The target is a quinol monooxygenase from Bacillota, possibly one domain of it: MIKIVAKNYVKADKVKDYIELAKKLVIATNDKDAGCVHYQLYQDTKDPQVLTFLEEWESEEHLKQHMEAEHFKEMVPALSKFQEKPGELNIYRVAE

The starting antibody Fv, numbered sequentially along each chain: VH: EVQLVESGAEVKKPGASVKVSCKASGYTFTTAVFHWVRQAPGQRLEWMGWILWFIGYAKYSQKFQDRVTITRDTSASTAYMELSSLRSEDTAIYYCARDDEKRYYYGAGFGGGVFAYWGQGTLVTVSS VL: QSALTQPASVSGSPGQSITISCTGTSSDVEDLDYVSWFQQHPGKAPKLMLYDVSKRPSGVSSRFSGSKSGNTASLTISGLQAEDEADYYCSSTLSENKYVFGGGTKLTVL

Backbone model:
């Protein structure tokens, strides 16, 4: 079980466009990607420009397959163009 | 602190392959991005490719994509770069470099290749 | 052709300030938001001096500063010291598979 927090800093005038495209990625990921336990976009309640993917994957291999999928290769580059600066990615496993 | 220790110098003949290793100290299975960059004598730095550590997903410069393979072994904390079909112009110092692991790009469209940490370099000499 | 152009050499005297430019020369280099600067002494690996145009990593002297204007990024070294004599390279990320370095600038401290 792998948990991902992928925080994105979106350009002020691109927030609506980012959300619209990111929702398509969320739908495609949940529909097509094996081992996807949770995949959803969240918006920070204090800063509407902060958009975060919260993800859970059964394994590292499932996550790799997700990043190799055509919907990922197509949509993620388009989403990155709406970012005003690099995002932050944190990866967790269950604490033992 | 992060340290990158590369394998020793190599002498190769044209047409051979070389595999350079880059051992990282500390924690490396997360969002770390490892780059391979070379420098021929008297020449500029030249980017070859990167690998995303936790899943082994790699991207290559268009110049090298047909001859280079970048891999990693998570159990050994080591990244590898293999360059095949060596030519005399491949004589260079080969560096591994790592971005700050908390600074992430999905590998998509753009990013700030920071190259925060560097290995000591591996001299590869290609001569007949 | 190089996407980033640097002067081949610059020189200065101890205590002076010097500036090294890094100019985008192709349509692929429209904004220089992700410029890094590296110092390389002979026989040594490059050392990161600045990233994101103007940010200094821990341990780098405040004598090193960066800026940009249009498609030109600049590295300024104030209070020149003998140990600053080295080659200096800029870099930029153009895409996921396009990372470019400038040709390098040899700094001589006279």
């Amino acid at each position: 079980m792998i948990k991902i927090v992928a925080k994105n800093y979106v350009k002020a005038d691109k927030v609506k466009d980012y959300i619209e495209l990111a929702k398509k990625l969320v739908i495609a990921t949940n529909d097509k990607d094996a081992g996807c336990v949770h995949y959803q976009l969240y918006q920070d309640t204090k800063d509407p420009q902060v958009l975060t993917f919260l993800e859970e994957w059964e394994s590292e291999e499932h996550l790799k397959q997700h990043m190799e999928a055509e919907h990922f290769k197509e949509m993620v580059p388009a989403l990155s163009k709406f970012q005003e600066k690099p995002g932050e990615l944190n990866i967790y496993r269950v604490a033992e | 602190e992060v340290q990158l220790v590369e394998s020793g110098a190599e002498v190769k003949k044209p047409g051979a392959s070389v595999k350079v290793s880059c051992k990282a100290s500390g924690y490396t299975f997360t969002t770390a991005v490892f780059h391979w960059v070379r420098q021929a004598p008297g020449q500029r730095l030249e980017w070859m490719g990167w690998i995303l550590w936790f899943i082994g997903y790699a991207k290559y410069s268009q110049k090298f994509q047909d001859r280079v393979t970048i891999t990693r072994d998570t159990s050994a904390s080591t990244a590898y770069m293999e360059l095949s079909s060596l030519r005399s112009e491949d004589t260079a110092i080969y560096y591994c470099a790592r971005d700050d692991e908390k600074r992430y790009y999905y590998g998509a469209g753009f990013g700030g290749g920071v190259f925060a940490y560097w290995g000591q370099g591996t001299l590869v000499t290609v001569s007949s | 052709q190089s996407a980033l152009t640097q002067p081949a050499s610059v020189s200065g005297s101890p205590g002076q300030s010097i500036t090294i430019s890094c100019t985008g020369t192709s349509s692929d280099v429209e904004d220089l938001d992700y410029v890094s600067w590296f110092q390389q002494h002979p026989g040594k690996a490059p050392k990161l001096m600045l990233y994101d145009v103007s940010k200094r990593p821990s341990g780098v002297s405040s004598r090193f500063s960066g800026s940009k204007s249009g498609n030109t990024a600049s590295l300024t070294i104030s209070g020149l010291q003998a140990e600053d004599e080295a080659d200096y390279y800029c870099s930029s990320t153009l895409s996921e598979n396009k990372y470019v370095f400038g040709g390098g600038t040899k700094l001589t401290v006279l």

All structures and binding changes described here are computational predictions, not experimental observations.

The first design, heavy p.Tyr106Phe, is predicted to be tolerated. In CDR-H3, the tyrosine rests against target Phe72 and Val76, whereas phenylalanine finds no lasting partner. Those contacts seem to contribute little, and the starting antibody remains the current lead.

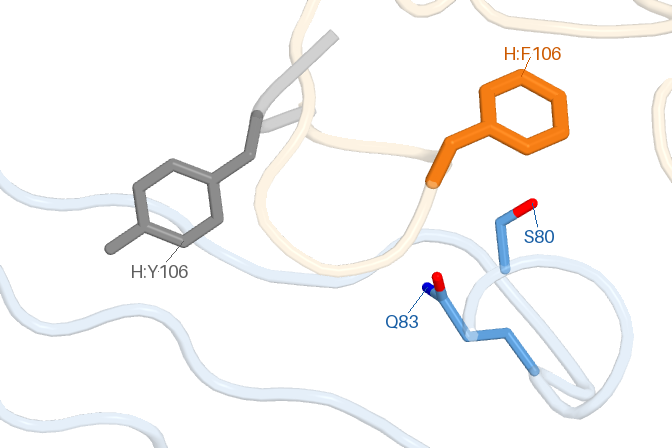
Heavy p.Tyr106Phe is overlaid near target Ser80 and Gln83, with the old side chain gray, the new one orange and target residues blue. Dashes in these pictures mark polar contacts in a single prediction; the text counts only contacts that most of the models share.

Heavy p.Ile55Asp is predicted to be damaging. The CDR-H2 isoleucine lies against target Leu63, Lys64 and Met67, and the variant cannot be placed reliably. A short carboxylate probably suits this largely nonpolar helical patch poorly.

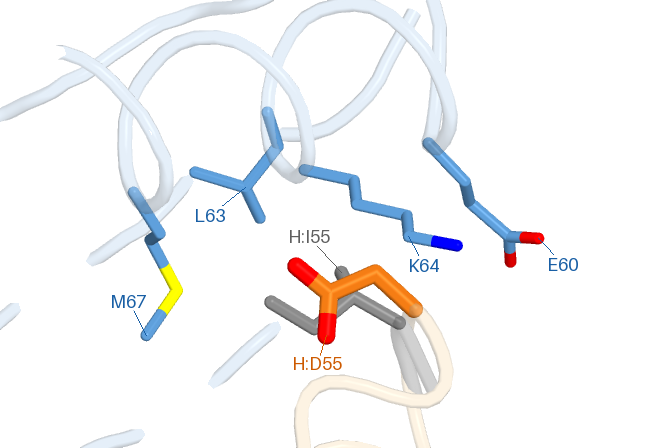
Heavy p.Ile55Asp is overlaid on the earlier pose beside target Glu60, Leu63, Lys64 and Met67.

The pair heavy p.Phe29Leu/p.Phe110Ile is predicted to be tolerated, without displacing the current lead. Heavy position 29 has no persistent target contact either way, while 110 gives up target Ser80, an apparently dispensable contact.

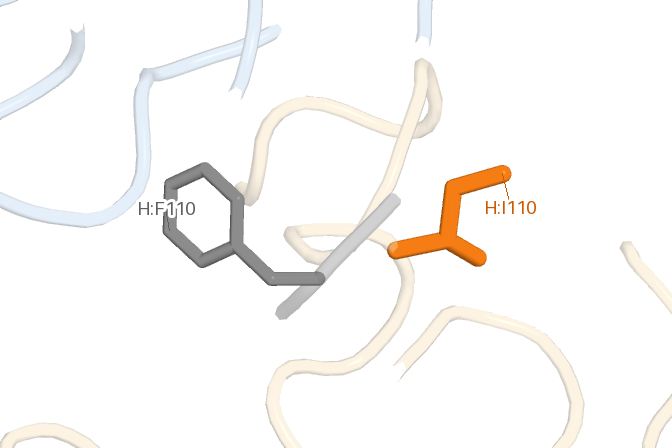
Heavy p.Phe110Ile is shown in overlay, with no target residue near enough to draw.

For heavy p.Tyr105Trp, the prediction is neutral, and the change is set aside. The tyrosine has no stable partner, and the larger indole only grazes target Leu89. Neighboring heavy Tyr106 gains packing with target Glu55 and a hydrogen bond to His66, without evident benefit.

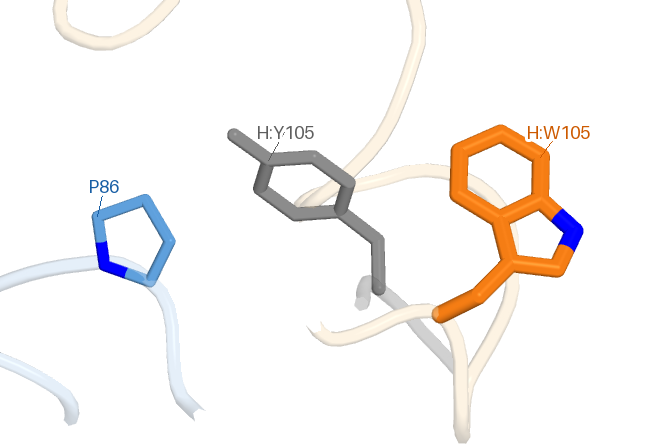
Heavy p.Tyr105Trp appears beside target Pro86.

Heavy p.Gly56Gln/p.Lys102Phe/p.Tyr106Leu/p.Ala108His is predicted to be strongly advantageous and becomes the current lead. The antibody repositions: heavy residue 106 trades target Phe72 and Val76 for Leu89, and heavy His108 meets target Phe53 and Val76, where alanine offered only glancing contact. Heavy Phe102 loses the lysine's faint touch on target residues 87–89.

In CDR-H2, heavy Gln56 forms a backbone hydrogen bond with target Lys64, while target Glu68 gains a hydrogen bond from heavy Tyr57 and a salt bridge from heavy Lys59. These gains apparently outweigh heavy Tyr104 losing its backbone bond to target Gly87 and its packing with Leu89. No single change can take the credit.

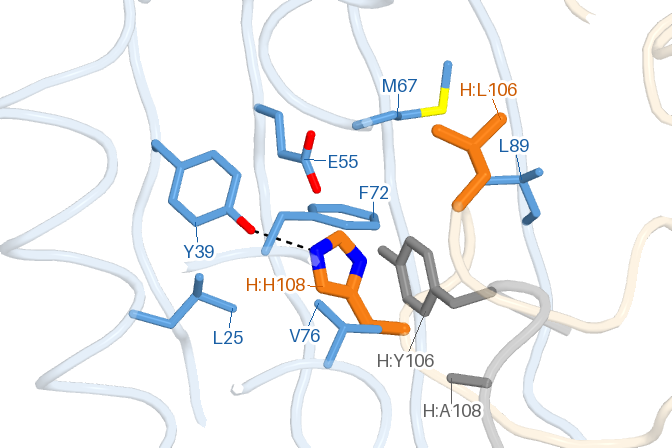
Heavy p.Tyr106Leu/p.Ala108His is shown among target residues including Phe72, Val76 and Leu89.

A damaging effect is predicted for heavy p.Gln56Arg/p.Tyr57Phe/p.Tyr105Leu/p.Phe110Met. Salt bridges form from heavy Arg56 to target Glu60 and from light Glu30 to target Lys81. Heavy Leu105 keeps target Phe72, and heavy Met110 brushes target Ser80 and Gln83. Heavy Phe57 retains its packing but cannot hydrogen-bond to target Glu68, one possible cost among four simultaneous changes.

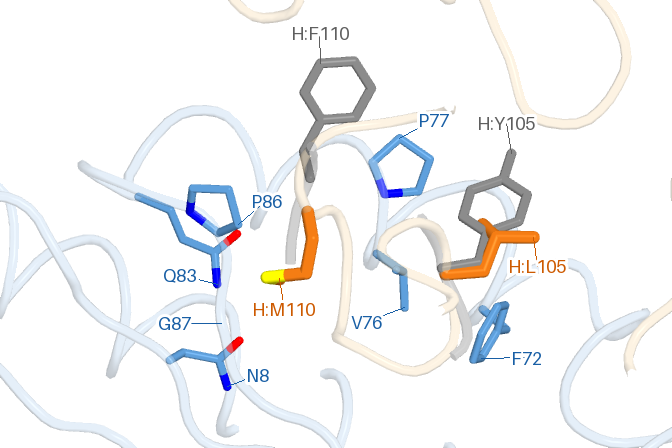
Heavy p.Tyr105Leu/p.Phe110Met appears with target Phe72, Val76 and Gln83.

Heavy p.Phe54Tyr/p.Gly109Leu is predicted to be severely damaging. Heavy Phe54 sits against target Leu63 and Ile91, heavy Gly109 has no regular partner, and the variant has no dependable placement. Either a hydroxyl in a hydrophobic patch or lost glycine flexibility could be responsible.

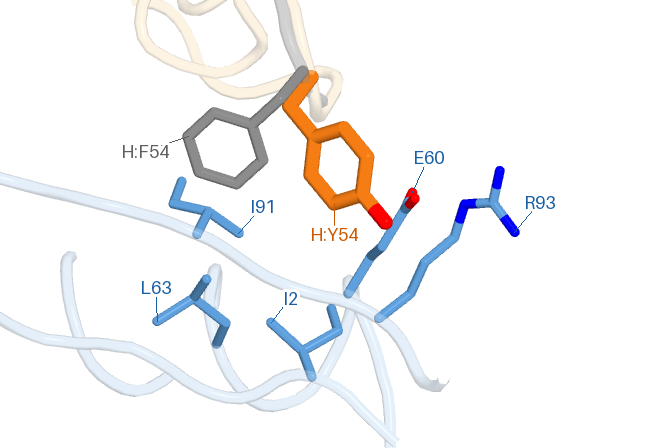
Heavy p.Phe54Tyr is shown near target Ile2, Leu63, Ile91 and Arg93.

Alone, heavy p.Tyr57Gln is predicted to be very damaging. The tyrosine spans target Lys64, Met67 and Glu68, hydrogen-bonding to the last; with glutamine, the binding mode becomes uncertain. An amide can form hydrogen bonds but presumably cannot replace the ring's broad surface.

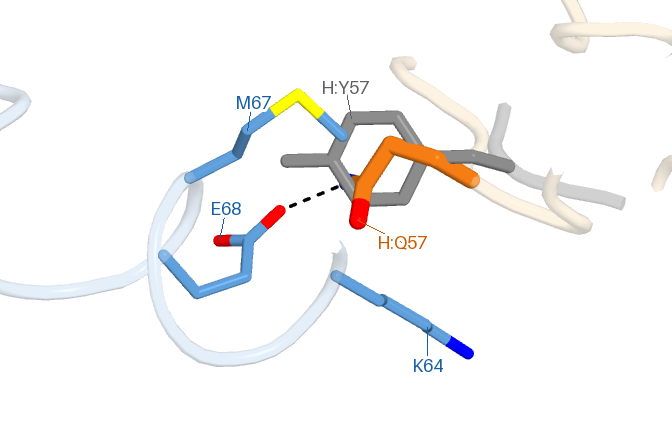
Heavy p.Tyr57Gln appears beside target Lys64, Met67 and Glu68.

The prediction for heavy p.Glu101Tyr/p.Arg103Lys/p.Tyr105Arg/p.Leu106Pro is also severely damaging. In the current lead, heavy Glu101 skims target Glu88 and Leu89, while heavy Arg103, Tyr105 and Leu106 meet target Pro86, Phe72 and Leu89, respectively. No trustworthy arrangement emerges for the variant. Added charge near an aromatic patch and a proline constraining the loop are both plausible causes.

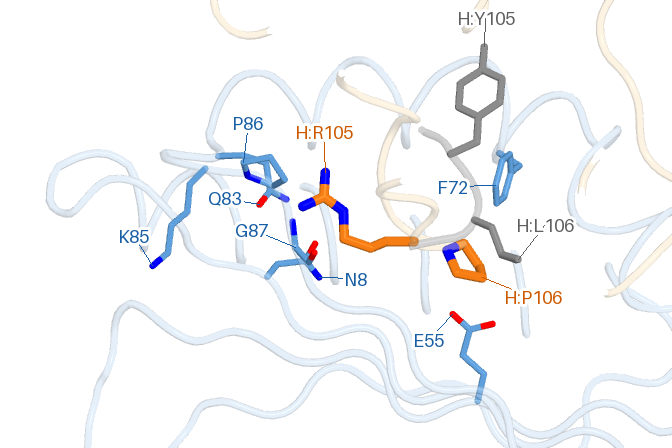
Heavy p.Tyr105Arg/p.Leu106Pro is overlaid on the earlier pose near target Glu55, Phe72 and Pro86.

Heavy p.Glu101Asp/p.Phe110Leu is predicted to be damaging. The shorter acid loses marginal contact with target Glu88 and Leu89, and heavy position 110 stays disengaged. These small differences do not explain the result.

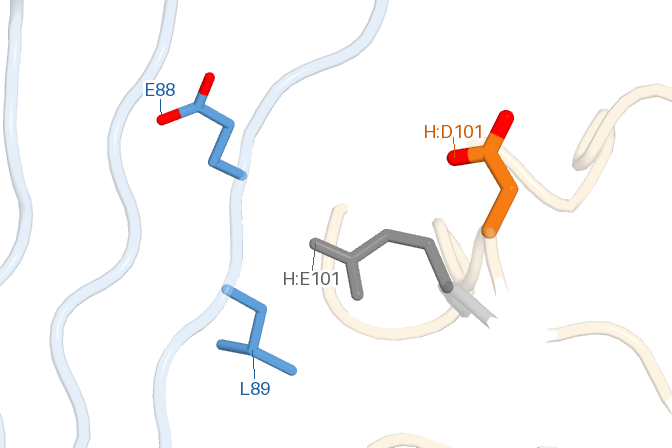
Heavy p.Glu101Asp is shown with target Glu88 and Leu89.

A strongly damaging effect is predicted for heavy p.Phe54Met. Phenylalanine bridges target Leu63 and Ile91, but methionine reaches only Ile91. Hydrophobicity alone seems insufficient where a flat, rigid ring can span helix and strand.

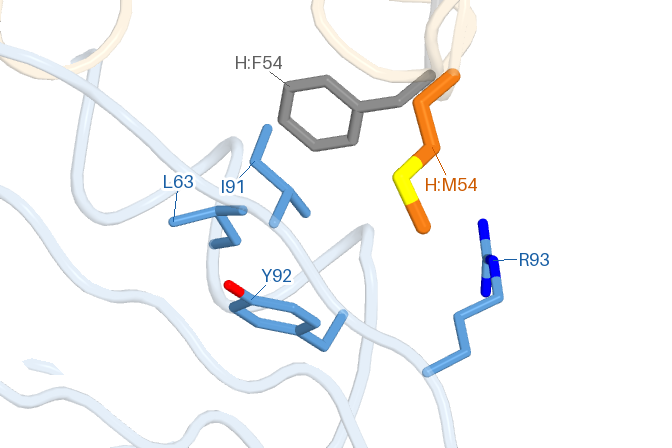
Heavy p.Phe54Met appears near target Leu63, Ile91 and Arg93.

Together, heavy p.Leu106Tyr/p.His108Leu are predicted to be damaging. Heavy residue 106 leaves target Leu89 for slight contact with Val76 and Ser80, and heavy residue 108 releases target Phe53 and Val76. Heavy Gln56 also loses its bond to target Lys64. A new hydrogen bond from heavy Tyr57 to the target Met67 backbone apparently fails to compensate.

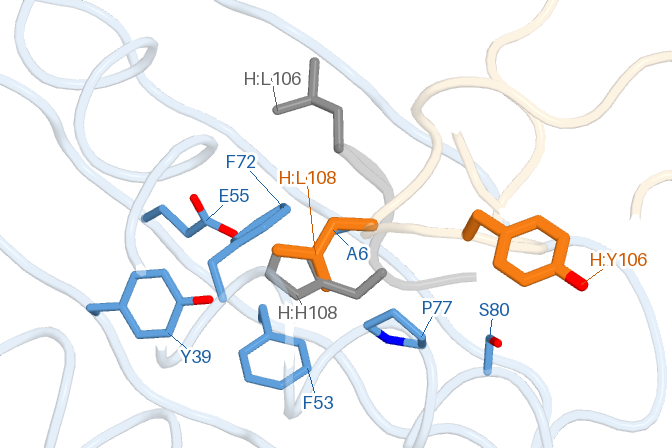
Heavy p.Leu106Tyr/p.His108Leu is shown with target Phe53, Phe72 and Ser80.

Heavy p.Leu52Trp is predicted to be advantageous and joins the current lead. Leucine has no consistent contact, whereas the indole reaches target Leu63, Met67 and Ile91. Heavy Phe102 and Tyr104 also close around target Met67. Filling this hydrophobic space seems worth more than the polar links that heavy Tyr57 and Lys59 lose with target Glu68.

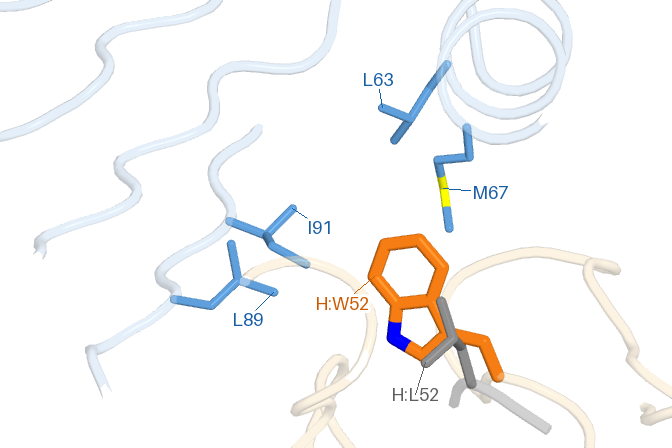
Heavy p.Leu52Trp appears among target Leu63, Met67, Leu89 and Ile91.

The design carrying heavy p.Trp52Leu/p.Leu106Trp is predicted to be highly damaging. Heavy Leu52 merely grazes target Met67, and heavy residue 106 loses its current partners, target Ala6, Gly87 and Glu88. The antibody shifts, separating heavy Phe54 from target Ile2 and Arg93, and heavy Phe102 from target Met67. Undoing the previous gain probably explains part of this; tryptophan may also be too bulky at 106.

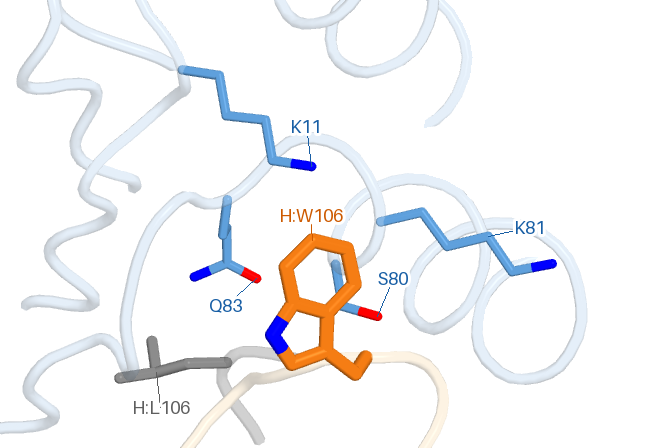
Heavy p.Leu106Trp is overlaid in the new pose near target Lys11, Ser80, Lys81 and Gln83.

Heavy p.Tyr57Arg is predicted to be damaging. Arginine keeps the packing and backbone hydrogen bond with target Met67, and both it and heavy Lys59 form salt bridges to target Glu68. However, the ring's packing against target Lys64 and Glu68 disappears, as do contacts from heavy Phe54, Tyr104 and Tyr105 to target Arg93, Met67 and His66, respectively. Charge pairing appears a poor exchange for this fit.

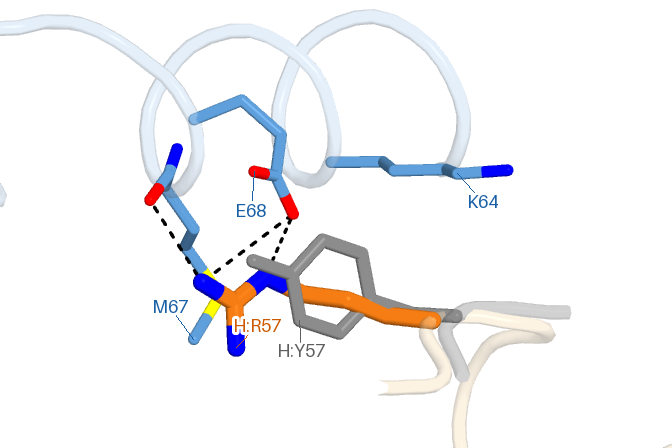
Heavy p.Tyr57Arg is shown beside target Lys64, Met67 and Glu68.

An advantageous result is predicted for heavy p.Leu106Phe/p.Phe110Tyr, and both changes enter the current lead. Heavy Phe106 keeps target Ala6, Gly87 and Glu88 and adds Asn8 and Leu89. Heavy Tyr105 exchanges target His66 for Ala6, while heavy Tyr104 leaves target Met67. Since heavy position 110 remains unengaged, wider coverage of the strands by the ring at 106 is the likelier cause, though it is not tested separately.

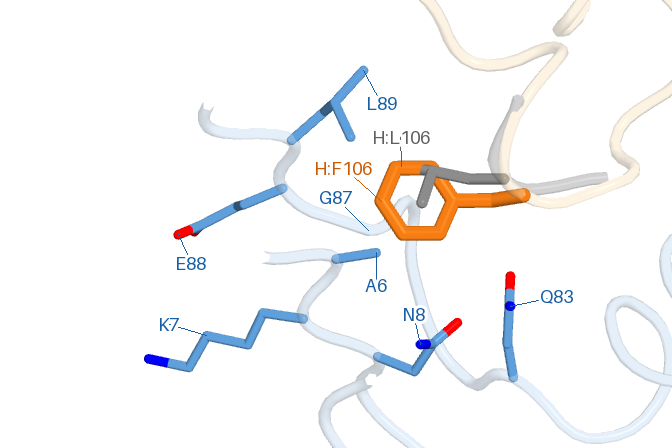
Heavy p.Leu106Phe appears with target Ala6, Asn8, Gly87, Glu88 and Leu89.

Heavy p.Phe102Val/p.Tyr105Phe is predicted to be severely damaging. Heavy Tyr105 now nests among target Ile4, Ala6, Leu63, Met67, Phe72 and Leu89 and hydrogen-bonds to Glu55. Phenylalanine instead lies against target Val76 and Gln83 in a shifted complex, where heavy Phe106 loses target Ala6 and Asn8. Valine reduces heavy residue 102 from packing with target Met67 and Leu89 to skimming Gly87 and Leu89. The missing hydroxyl and the smaller side chain may both matter.

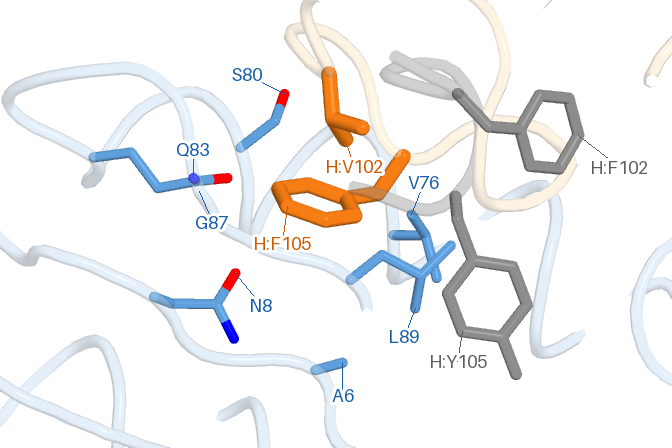
Heavy p.Phe102Val/p.Tyr105Phe is shown near target Val76, Gln83, Gly87 and Leu89.

Combining heavy p.Arg103Tyr with light p.Asp52Lys is predicted to be very damaging. Heavy residue 103 loosens its contact with target Pro86, and light residue 52 loses its faint one. Farther away, heavy Trp52, Phe54 and Phe102 lose target Leu63, Arg93 and Met67, respectively. The original charged residues may help position the loops, but their roles are not separated.

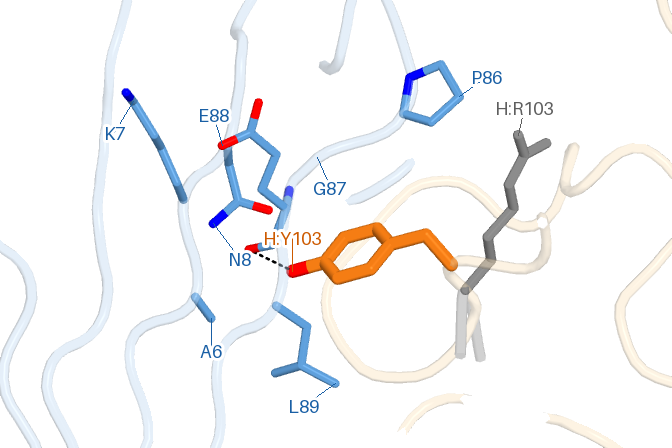
Heavy p.Arg103Tyr appears beside target Asn8, Pro86, Gly87 and Glu88.

The best design overall carries heavy p.Leu52Trp/p.Gly56Gln/p.Lys102Phe/p.Tyr106Phe/p.Ala108His/p.Phe110Tyr, has a confidently modelled interface and is predicted to bind far better than the start: VH: EVQLVESGAEVKKPGASVKVSCKASGYTFTTAVFHWVRQAPGQRLEWMGWIWWFIQYAKYSQKFQDRVTITRDTSASTAYMELSSLRSEDTAIYYCARDDEFRYYFGHGYGGGVFAYWGQGTLVTVSS VL: QSALTQPASVSGSPGQSITISCTGTSSDVEDLDYVSWFQQHPGKAPKLMLYDVSKRPSGVSSRFSGSKSGNTASLTISGLQAEDEADYYCSSTLSENKYVFGGGTKLTVL

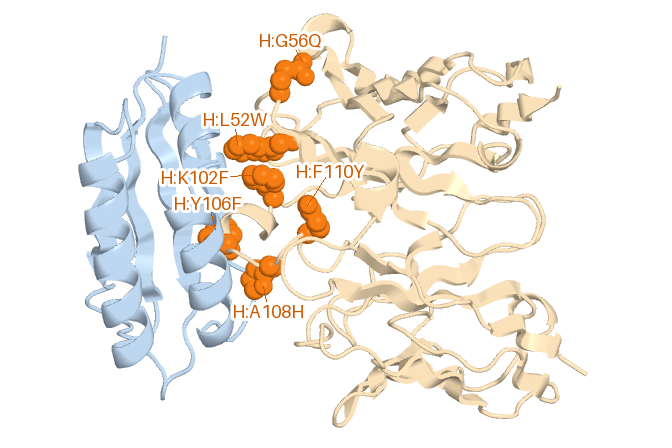
The final complex shows the target in pale blue, the antibody in pale orange and the changed side chains as orange spheres.

The predictions favor aromatic coverage of the hydrophobic surface around target Leu63, Met67, Leu89 and Ile91. In CDR-H2, that means heavy Trp52, Phe54 and Tyr57, with nonpolar Ile55 alongside, each supported by a single-change comparison. In CDR-H3, where the evidence comes from combined changes, they favor heavy Phe102 over target Met67 and Leu89, heavy Tyr105 bonding to target Glu55, and heavy Phe106 across the strands. Around this core, heavy Arg103 and light Tyr34 meet target Pro86, heavy His108 hydrogen-bonds to target Gln83, and light Glu30 pairs with target Lys81.

The predictions disfavor aspartate at heavy 55 and replacing the CDR-H2 rings with flexible side chains, even when a salt bridge results. Less certainly, they argue against shrinking heavy 102, removing the hydroxyl at heavy 105, placing proline or tryptophan at heavy 106, or altering the antibody's charges beside target Pro86.